# Mutating a minibinder against a bacterial STAS domain protein

A phenylalanine on one of the target's helices was the landmark of this site, offering a binder a greasy aromatic ring among both polar and hydrophobic neighbours. The target was a bacterial STAS domain-containing protein, possibly just one domain of it, and the binder was an 84-residue helical miniprotein.

Target sequence: MKALSYGEITDGGLSVFQSVARLDDDNRLVLTFEGAIRIDNPYRYLSSYLDELARVLPQHPITSTVMDFVKMRFCNSNGFYVIMDIVDAVYNLVPGRVTVRRILDDDWQHETLPILLNLNEEHVAARTTFEDVKET

Starting binder: RRRSRREVVADALRELQRRHPGRDVAAVLAGLSPRLTEHIADGDPYGVADEASDVFAEHGPELPPEQRRIVLQLVRIVYQFARE

Predicted structure:
Amino acid sequence: MKALSYGEITDGGLSVFQSVARLDDDNRLVLTFEGAIRIDNPYRYLSSYLDELARVLPQHPITSTVMDFVKMRFCNSNGFYVIMDIVDAVYNLVPGRVTVRRILDDDWQHETLPILLNLNEEHVAARTTFEDVKET
Amino acid sequence: RRRSRREVVADALRELQRRHPGRDVAAVLAGLSPRLTEHIADGDPYGVADEASDVFAEHGPELPPEQRRIVLQLVRIVYQFARE
């Protein structure tokens, strides 16, 4: 599995949020989200990650995507914009099916993700499948 | 075709109302935040999206599920129409 890009927000030297884009041996993009976005300007930390995603995603023969939100705990208002930018980059730049992993019993994720992903758009809805995972 | 700032707000509210035909969306939004109402009246899509995002992030768990959806959908629709 090859790392394509990495985005991180730190607070006091500790990682509080990260997003990692990896390509596996089957040309599957695995995009993970972990932690919480509580700061006022997440673009301060994540703008270079977004720029790198836009450059590298078209350069690989990606055939499908997994977006993994299982470890994402919180997102403030400014975090919504960053998440929408990351998600839009995938749907606009990468072909194939998109599997979205989320916690089975997390009502917030079940309400929020379809809206942030923009499932009201046909080209998004047609490509998207949810994988509900039990909380450990 | 590019929307003006006022057209983004107006079109976003129209689309949001279309998604919720049994609910007065304008009344719901007015009840949630006076600042949101001000940004809507000013035709300021960035103010609308920012205030709606703050309402959802700060008060979302306390809102009825339908109101949570309305607020977050407003953010998404304004975001998309402002970029088109």
């Amino acid at each position: 599995m090859k790392a394509l890009s990495y985005g991180e927000i730190t607070d006091g030297g500790l990682s509080v949020f990260q997003s990692v884009a990896r390509l596996d041996d089957d040309n599957r993009l695995v995009l993970t989200f972990e932690g919480a976005i509580r700061i006022d300007n997440p673009y301060r930390y994540l703008s270079s990650y977004l720029d790198e995603l836009a450059r590298v995603l078209p350069q690989h023969p990606i055939t499908s995507t997994v977006m993994d939100f299982v470890k994402m705990r919180f997102c403030n208002s400014n975090g919504f914009y960053v998440i929408m930018d990351i998600v839009d980059a995938v749907y606009n730049l990468v072909p194939g099916r998109v599997t979205v992993r989320r916690i089975l019993d997390d009502d917030w994720q079940h309400e929020t993700l379809p809206i942030l992903l923009n499932l009201n758009e046909e080209h998004v809805a047609a490509r998207t499948t949810f994988e509900d995972v039990k909380e450990t | 075709r590019r929307r003006s700032r006022r057209e983004v707000v107006a079109d976003a509210l129209r689309e949001l109302q279309r998604r919720h035909p049994g609910r007065d969306v304008a009344a719901v939004l007015a009840g949630l935040s006076p600042r949101l109402t001000e940004h809507i009246a000013d035709g300021d899509p960035y103010g609308v999206a920012d205030e709606a995002s703050d309402v959802f992030a700060e008060h979302g768990p306390e809102l009825p599920p339908e109101q949570r959806r309305i607020v977050l959908q407003l953010v998404r629709i304004v975001y998309q129409f402002a970029r088109e």

All structures and rankings here were computed, and none was checked by experiment. The binder faced the target mainly with its fourth and fifth helices. Every mutation was in the binder, and each trial was compared with the baseline, meaning the best design up to that point.

## Trial 1: S53A

Binder Ser53, on helix 4, rested against target Ser77. With alanine there, the design ranked about the same and the baseline stood. Ala53 touched both Ser77 and Phe80 on the target, but binder Ala49 lost its backbone hydrogen bond to target Tyr81, perhaps cancelling the gain.

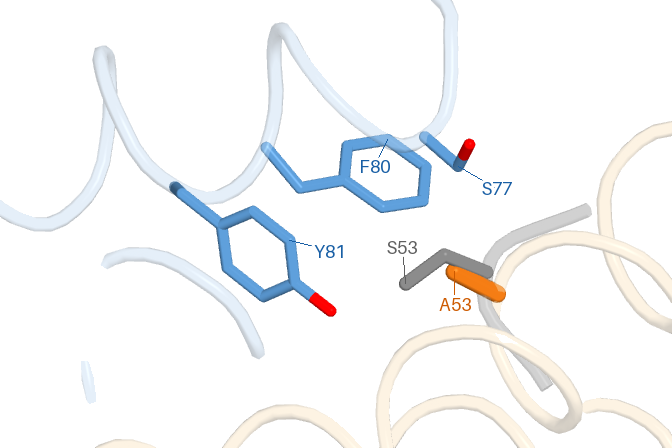
S53A near target Ser77, Phe80 and Tyr81, with the old side chain gray, the new one orange and target residues blue. Each close-up shows one of several predicted models, with close polar atoms joined by dashes; the description keeps to bonds found in a majority of the models.

## Trial 2: L72V

Leu72, on binder helix 5, nestled among target Phe80, Thr112 and Ile115. Valine ranked far worse and was dropped. No reliable binding mode emerged, probably because the shorter, beta-branched side chain could not fill this largely hydrophobic patch.

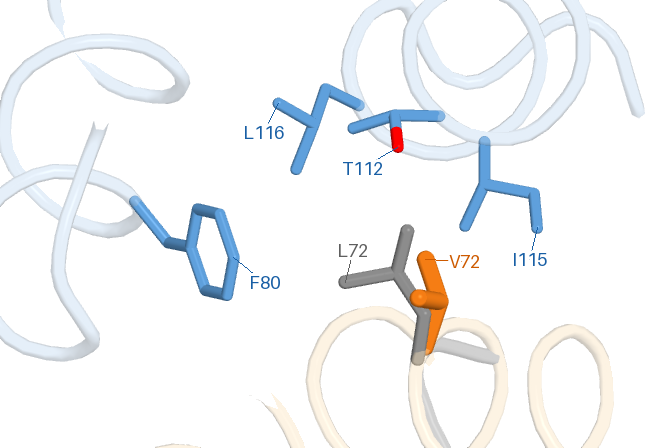
L72V laid onto the earlier pose, with target Phe80, Thr112, Ile115 and Leu116.

## Trial 3: Y79R

Binder Tyr79, also on helix 5, lay against target Met84 and hydrogen-bonded to Asp85. The arginine variant ranked far worse, leaving the baseline alone, and could not be placed with confidence. A positive charge might have suited the aspartate, but it apparently could not replace a flat ring on the methionine.

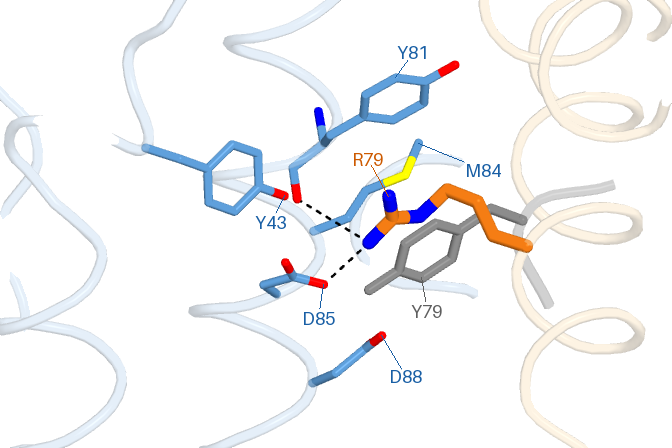
Y79R with target Tyr81, Met84, Asp85 and Asp88.

## Trial 4: R35E/A57V

Neither Arg35 on binder helix 3 nor Ala57 on helix 4 had a steady target contact. The pair of mutations ranked better and became the baseline. Glu35 stayed out of the interface, while Val57 reached target Asn76, Ser77 and Phe80, and binder Ser53 now met Phe80 too. Valine's extra bulk was the likelier cause, though neither mutation was tested alone.

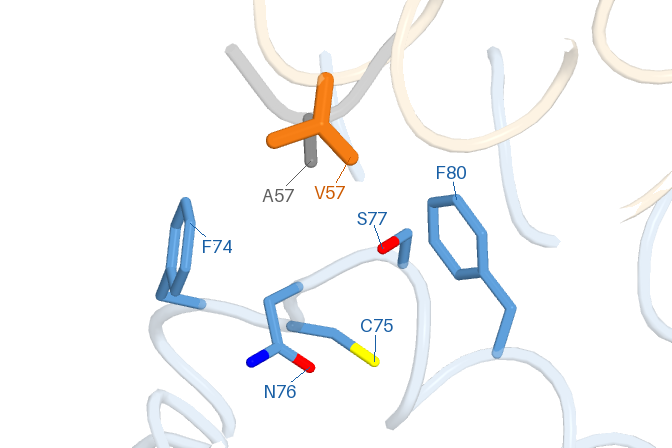
A57V with target Asn76, Ser77 and Phe80.

## Trial 5: L72Q

This trial put glutamine in place of the binder leucine that touched target Phe80, Thr112 and Ile115. It ranked far worse and was discarded. As with valine, the model found no convincing pose. Glutamine had enough length but ended in a polar amide, suggesting that the patch needed both reach and hydrophobicity.

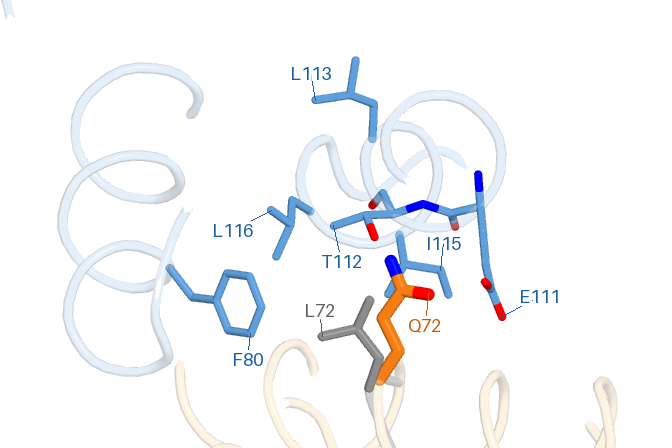
L72Q laid onto the earlier pose, with target Phe80, Thr112 and Ile115.

## Trial 6: S53A

S53A was tried again on the R35E/A57V baseline, where binder Ser53 touched target Ser77 and Phe80. This time it ranked better and was carried forward. Ala53 had the same partners, so contacts alone did not explain the gain. Alanine favors helices and may have suited the greasier surroundings beside binder Val57. The hydrogen bond lost in trial 1 also survived here.

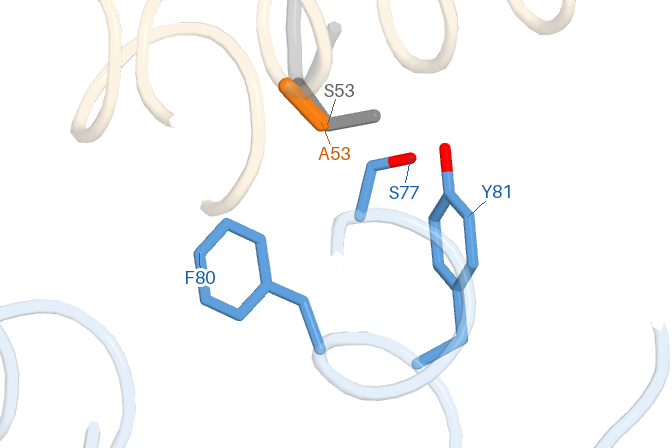
S53A with target Ser77, Phe80 and Tyr81.

## Trial 7: D50F/V57S

Binder Asp50, on helix 4, hydrogen-bonded to target Tyr81 through both backbone and side chain, and Val57 covered target Asn76, Ser77 and Phe80. The combination ranked worse and was set aside. Phe50 kept only the backbone bond, Ser57 merely grazed its neighbours, and binder Asp54 lost its hydrogen bond to target Ser77. Either mutation could have been responsible.

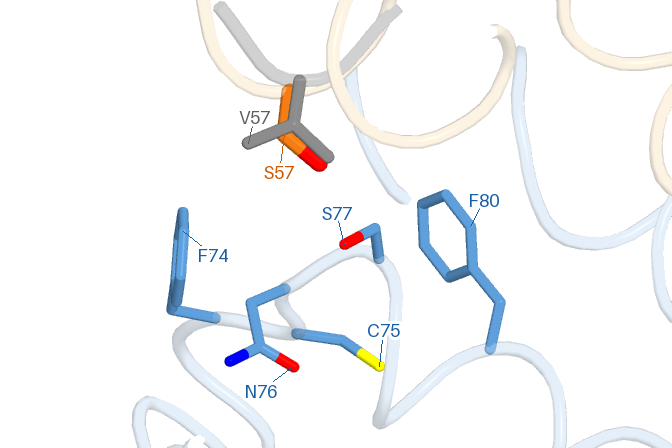
V57S with target Cys75, Asn76, Ser77 and Phe80.

## Trial 8: F56R

Phe56, on binder helix 4, leaned on target Phe80. Arginine ranked far worse, so phenylalanine stayed. The binder adopted a different pose, with Arg56 against target Trp108 and salt-bridged to Asp106 and Asp107. The charge probably fitted poorly beside Phe80, and finding acidic partners elsewhere did not compensate.

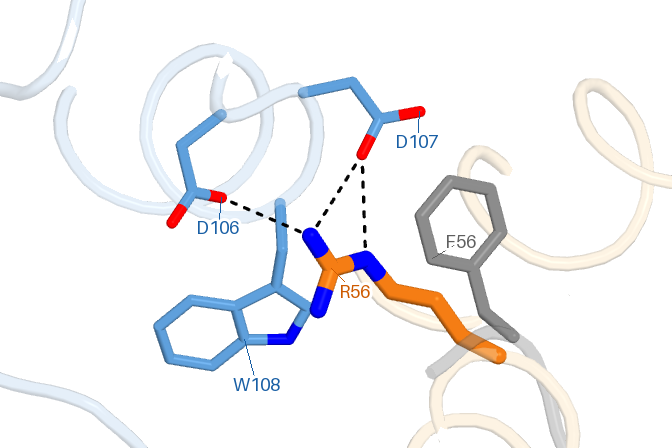
F56R with target Asp106, Asp107 and Trp108, the old binder laid onto the new pose.

## Trial 9: Y79S/Q80M

In this baseline, binder Tyr79 touched target Tyr81 and Met84 and hydrogen-bonded to the side chain and backbone of Asp85. Binder Gln80 hydrogen-bonded to target Asn118. The double mutant ranked far worse, yielded no dependable pose and was rejected. It removed a ring and an amide together, so their separate costs were unknown.

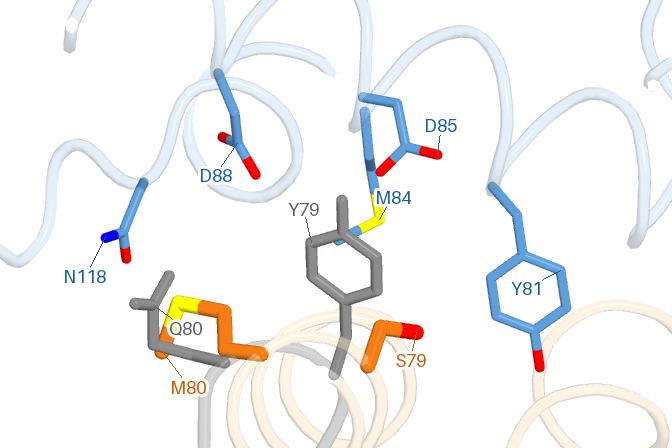
Y79S/Q80M with target Tyr81, Met84, Asp85 and Asn118.

## Trial 10: R5P/H39Y

Arg5 on binder helix 1 and His39 on helix 3 made no lasting contact with the target. Mutating both left the ranking about the same, and neither was kept. The new residues also stayed clear of the target. Binder Arg83 lost its salt bridge to target Asp85, at no evident cost.

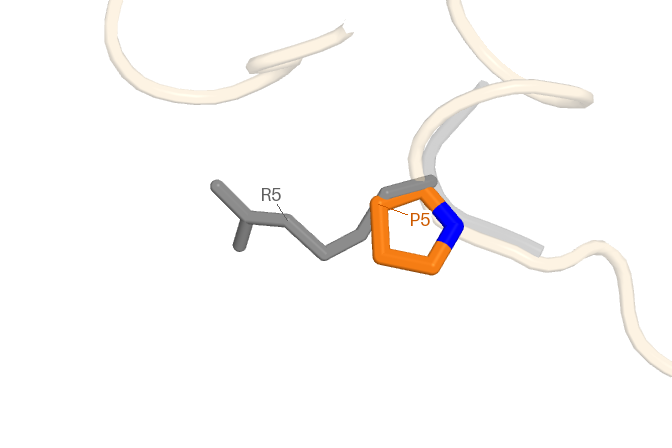
R5P, with no target residue close enough to draw.

## Trial 11: D54Y

Binder Asp54, on helix 4, made a hydrogen bond with target Ser77. Tyrosine ranked worse and was not adopted. It only brushed the serine, so the large ring seemed to give up a short polar contact without finding useful packing.

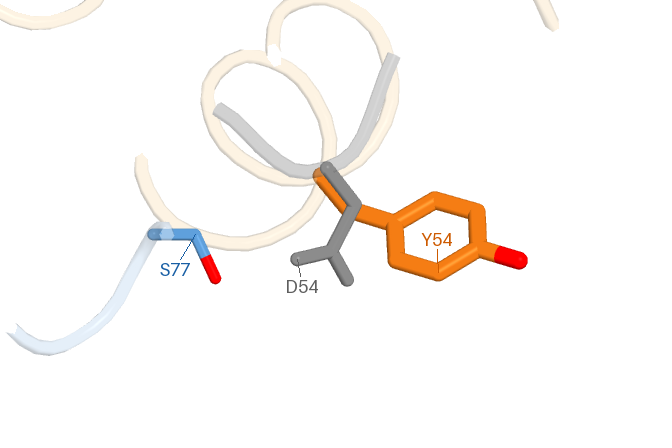
D54Y with target Ser77.

## Trial 12: Q80R

Binder Gln80, the hydrogen-bond partner of target Asn118, became arginine. The result ranked far worse, and the baseline held. Arg80 lay against target Glu121 and formed a salt bridge with it, leaving Asn118 behind. An exposed charge pair was probably a poor trade for the amide contact.

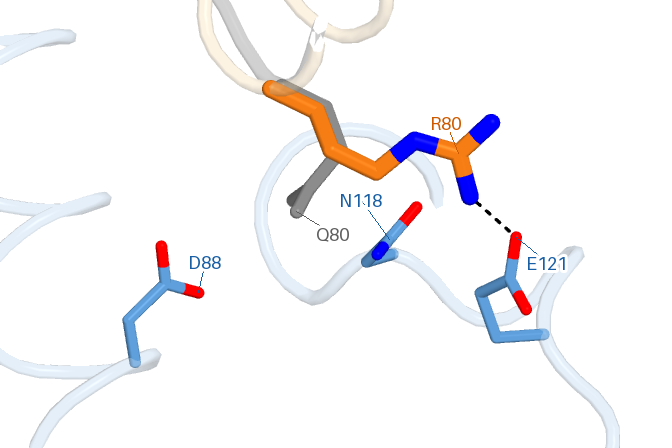
Q80R with target Asp88, Asn118 and Glu121.

## Trial 13: R19Y

Arg19 reached from binder helix 1 to touch target Asn120. The tyrosine version ranked worse and went no further. Tyr19 still met Asn120, but binder Val57 slipped off target Asn76. That hinted at a small shift across the interface, although the contacts gave no clear cause.

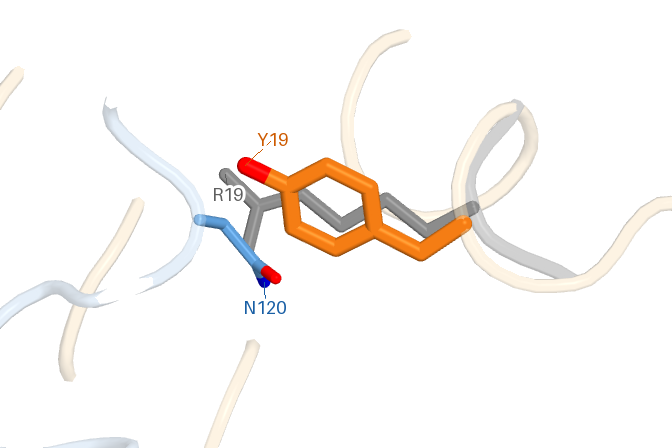
R19Y with target Asn120.

## Trial 14: Q80N

Binder Gln80, hydrogen-bonded to target Asn118, was shortened to asparagine. This design ranked better and took over as the baseline. Asn80 kept the bond, so no new partner accounted for the gain. A shorter amide may have made the same contact with less flexibility to give up.

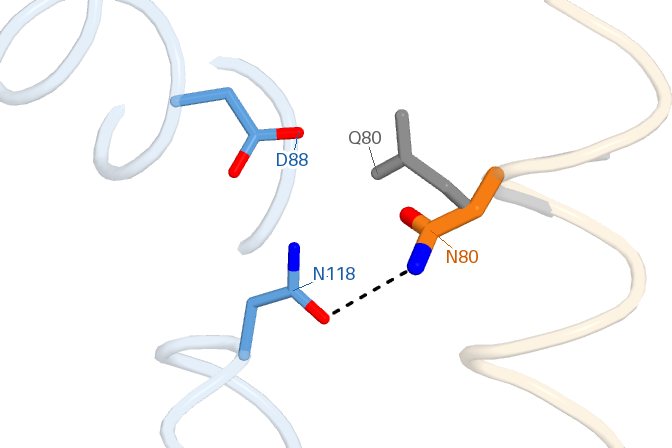
Q80N with target Asp88 and Asn118.

## Trial 15: Y46K

Tyr46, on binder helix 4, had no consistent contact with the target. Lysine ranked better and joined the baseline. It made no steady contact either, leaving the gain unexplained. An effect on the binder's own helix or on its charge near an acidic target was possible.

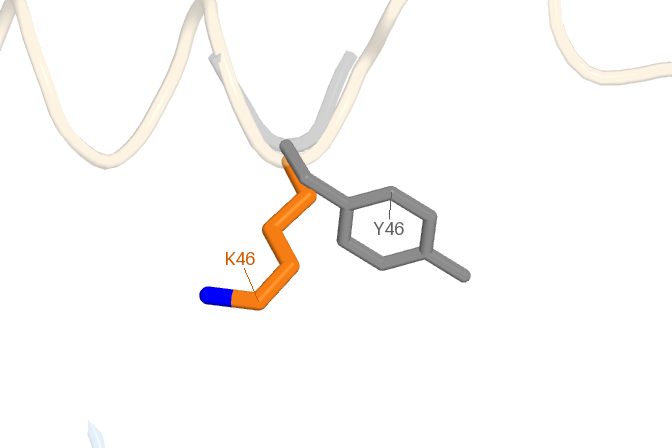
Y46K, with no target residue close enough to draw.

## Trial 16: R83K

Binder Arg83, near the end of helix 5, was by now salt-bridged to target Asp88. Lysine ranked about level with it, so arginine remained. Lys83 formed the same bridge, suggesting that either positive side chain could serve.

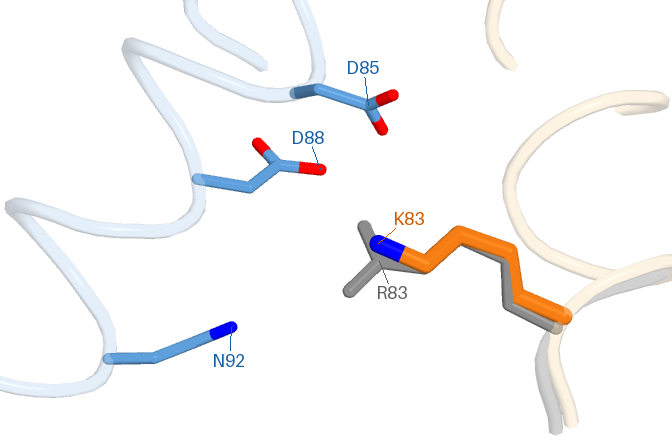
R83K with target Asp85, Asp88 and Asn92.

## Trial 17: Y79N

Binder Tyr79 sat against target Tyr81 and Met84 while hydrogen-bonding to Asp85. Asparagine ranked worse and was passed over. Asn79 retained only the Met84 contact, and binder Ala53 lost touch with target Phe80. Together with the earlier variants, this suggested that the position needed tyrosine's broad ring and far-reaching hydroxyl.

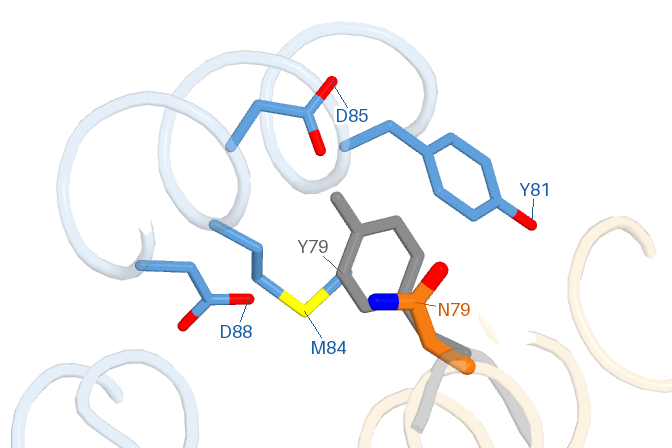
Y79N with target Tyr81, Met84 and Asp85.

## Trial 18: P65V

Pro65, on binder helix 5, just skimmed target Glu111. The ranking was essentially unchanged with valine, and proline was retained. Val65 was equally marginal, as expected for a position at the rim of the interface.

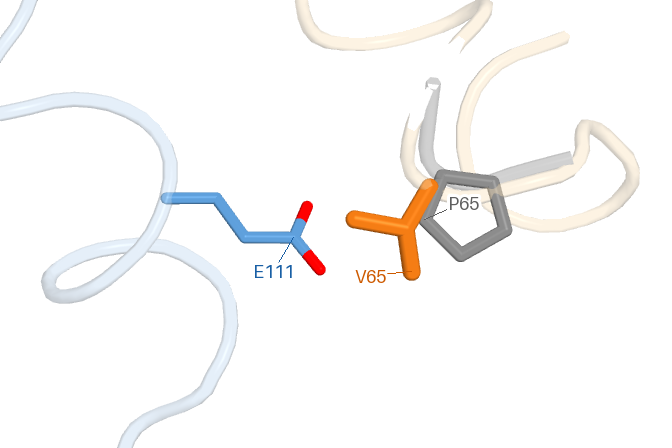
P65V with target Glu111.

## Trial 19: F56M

Binder Phe56 now contacted both Phe80 and Thr112 on the target. Methionine ranked worse and did not replace it. Met56 kept Phe80 but lost Thr112. It was tolerated better than arginine had been, yet a flexible chain probably filled the space less well than a ring.

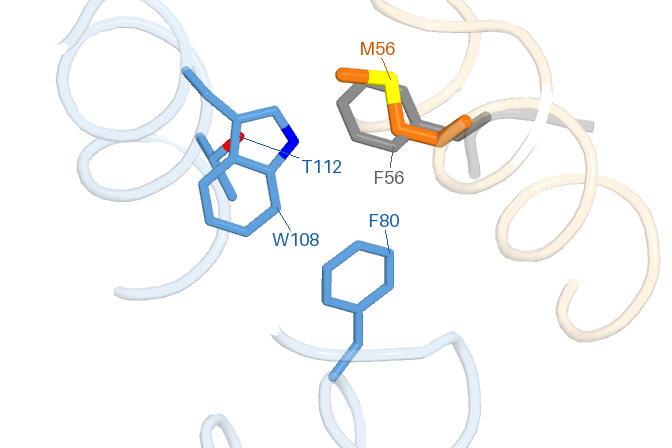
F56M with target Phe80, Trp108 and Thr112.

## The final design

The best design was the one from trial 15, carrying R35E/Y46K/S53A/A57V/Q80N. It ranked far better than the start, and its interface was predicted with confidence.

Final binder: RRRSRREVVADALRELQRRHPGRDVAAVLAGLSPELTEHIADGDPKGVADEAADVFVEHGPELPPEQRRIVLQLVRIVYNFARE

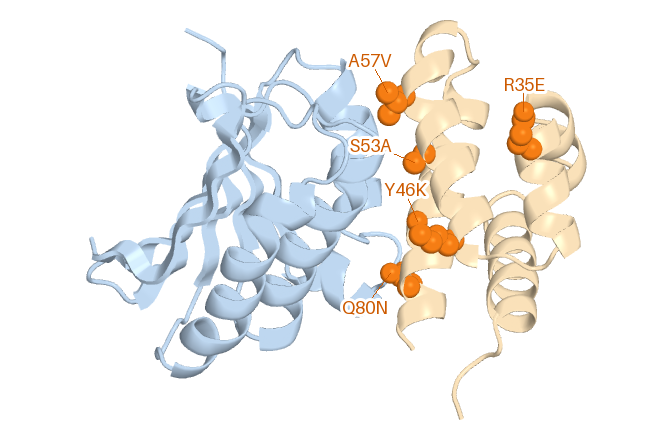
The final complex, with the target pale blue, the binder pale orange and side chains that differ from the start as orange spheres.

## What this target wanted from a binder

The predictions favored close hydrophobic packing around target Phe80. That meant leucine at binder position 72, reaching target Thr112 and Ile115 as well, and an aromatic ring at 56. Valine at 57 looked helpful, though it was only tested in pairs, and alanine at 53 helped only on the later baseline.

Around that core, the predictions favored tyrosine at binder position 79 for target Met84 and Asp85, aspartate at 54 for Ser77, and a short amide at 80 for Asn118. Arginine beat tyrosine at 19, either arginine or lysine served at 83, and lysine beat tyrosine at 46 for unclear reasons. The final model also retained hydrogen bonds from binder Ala49 and Asp50 to target Tyr81, and salt bridges from binder Arg68 to target Glu111 and binder Arg76 to target Asp88, none of them tested in isolation.

The changes to avoid were a shorter or polar side chain at binder position 72, loss of the ring at 56 or 79, and tyrosine at 54. Despite the target's acidic residues, arginine at 56, 79 or 80 ranked far worse, even where it formed a new salt bridge.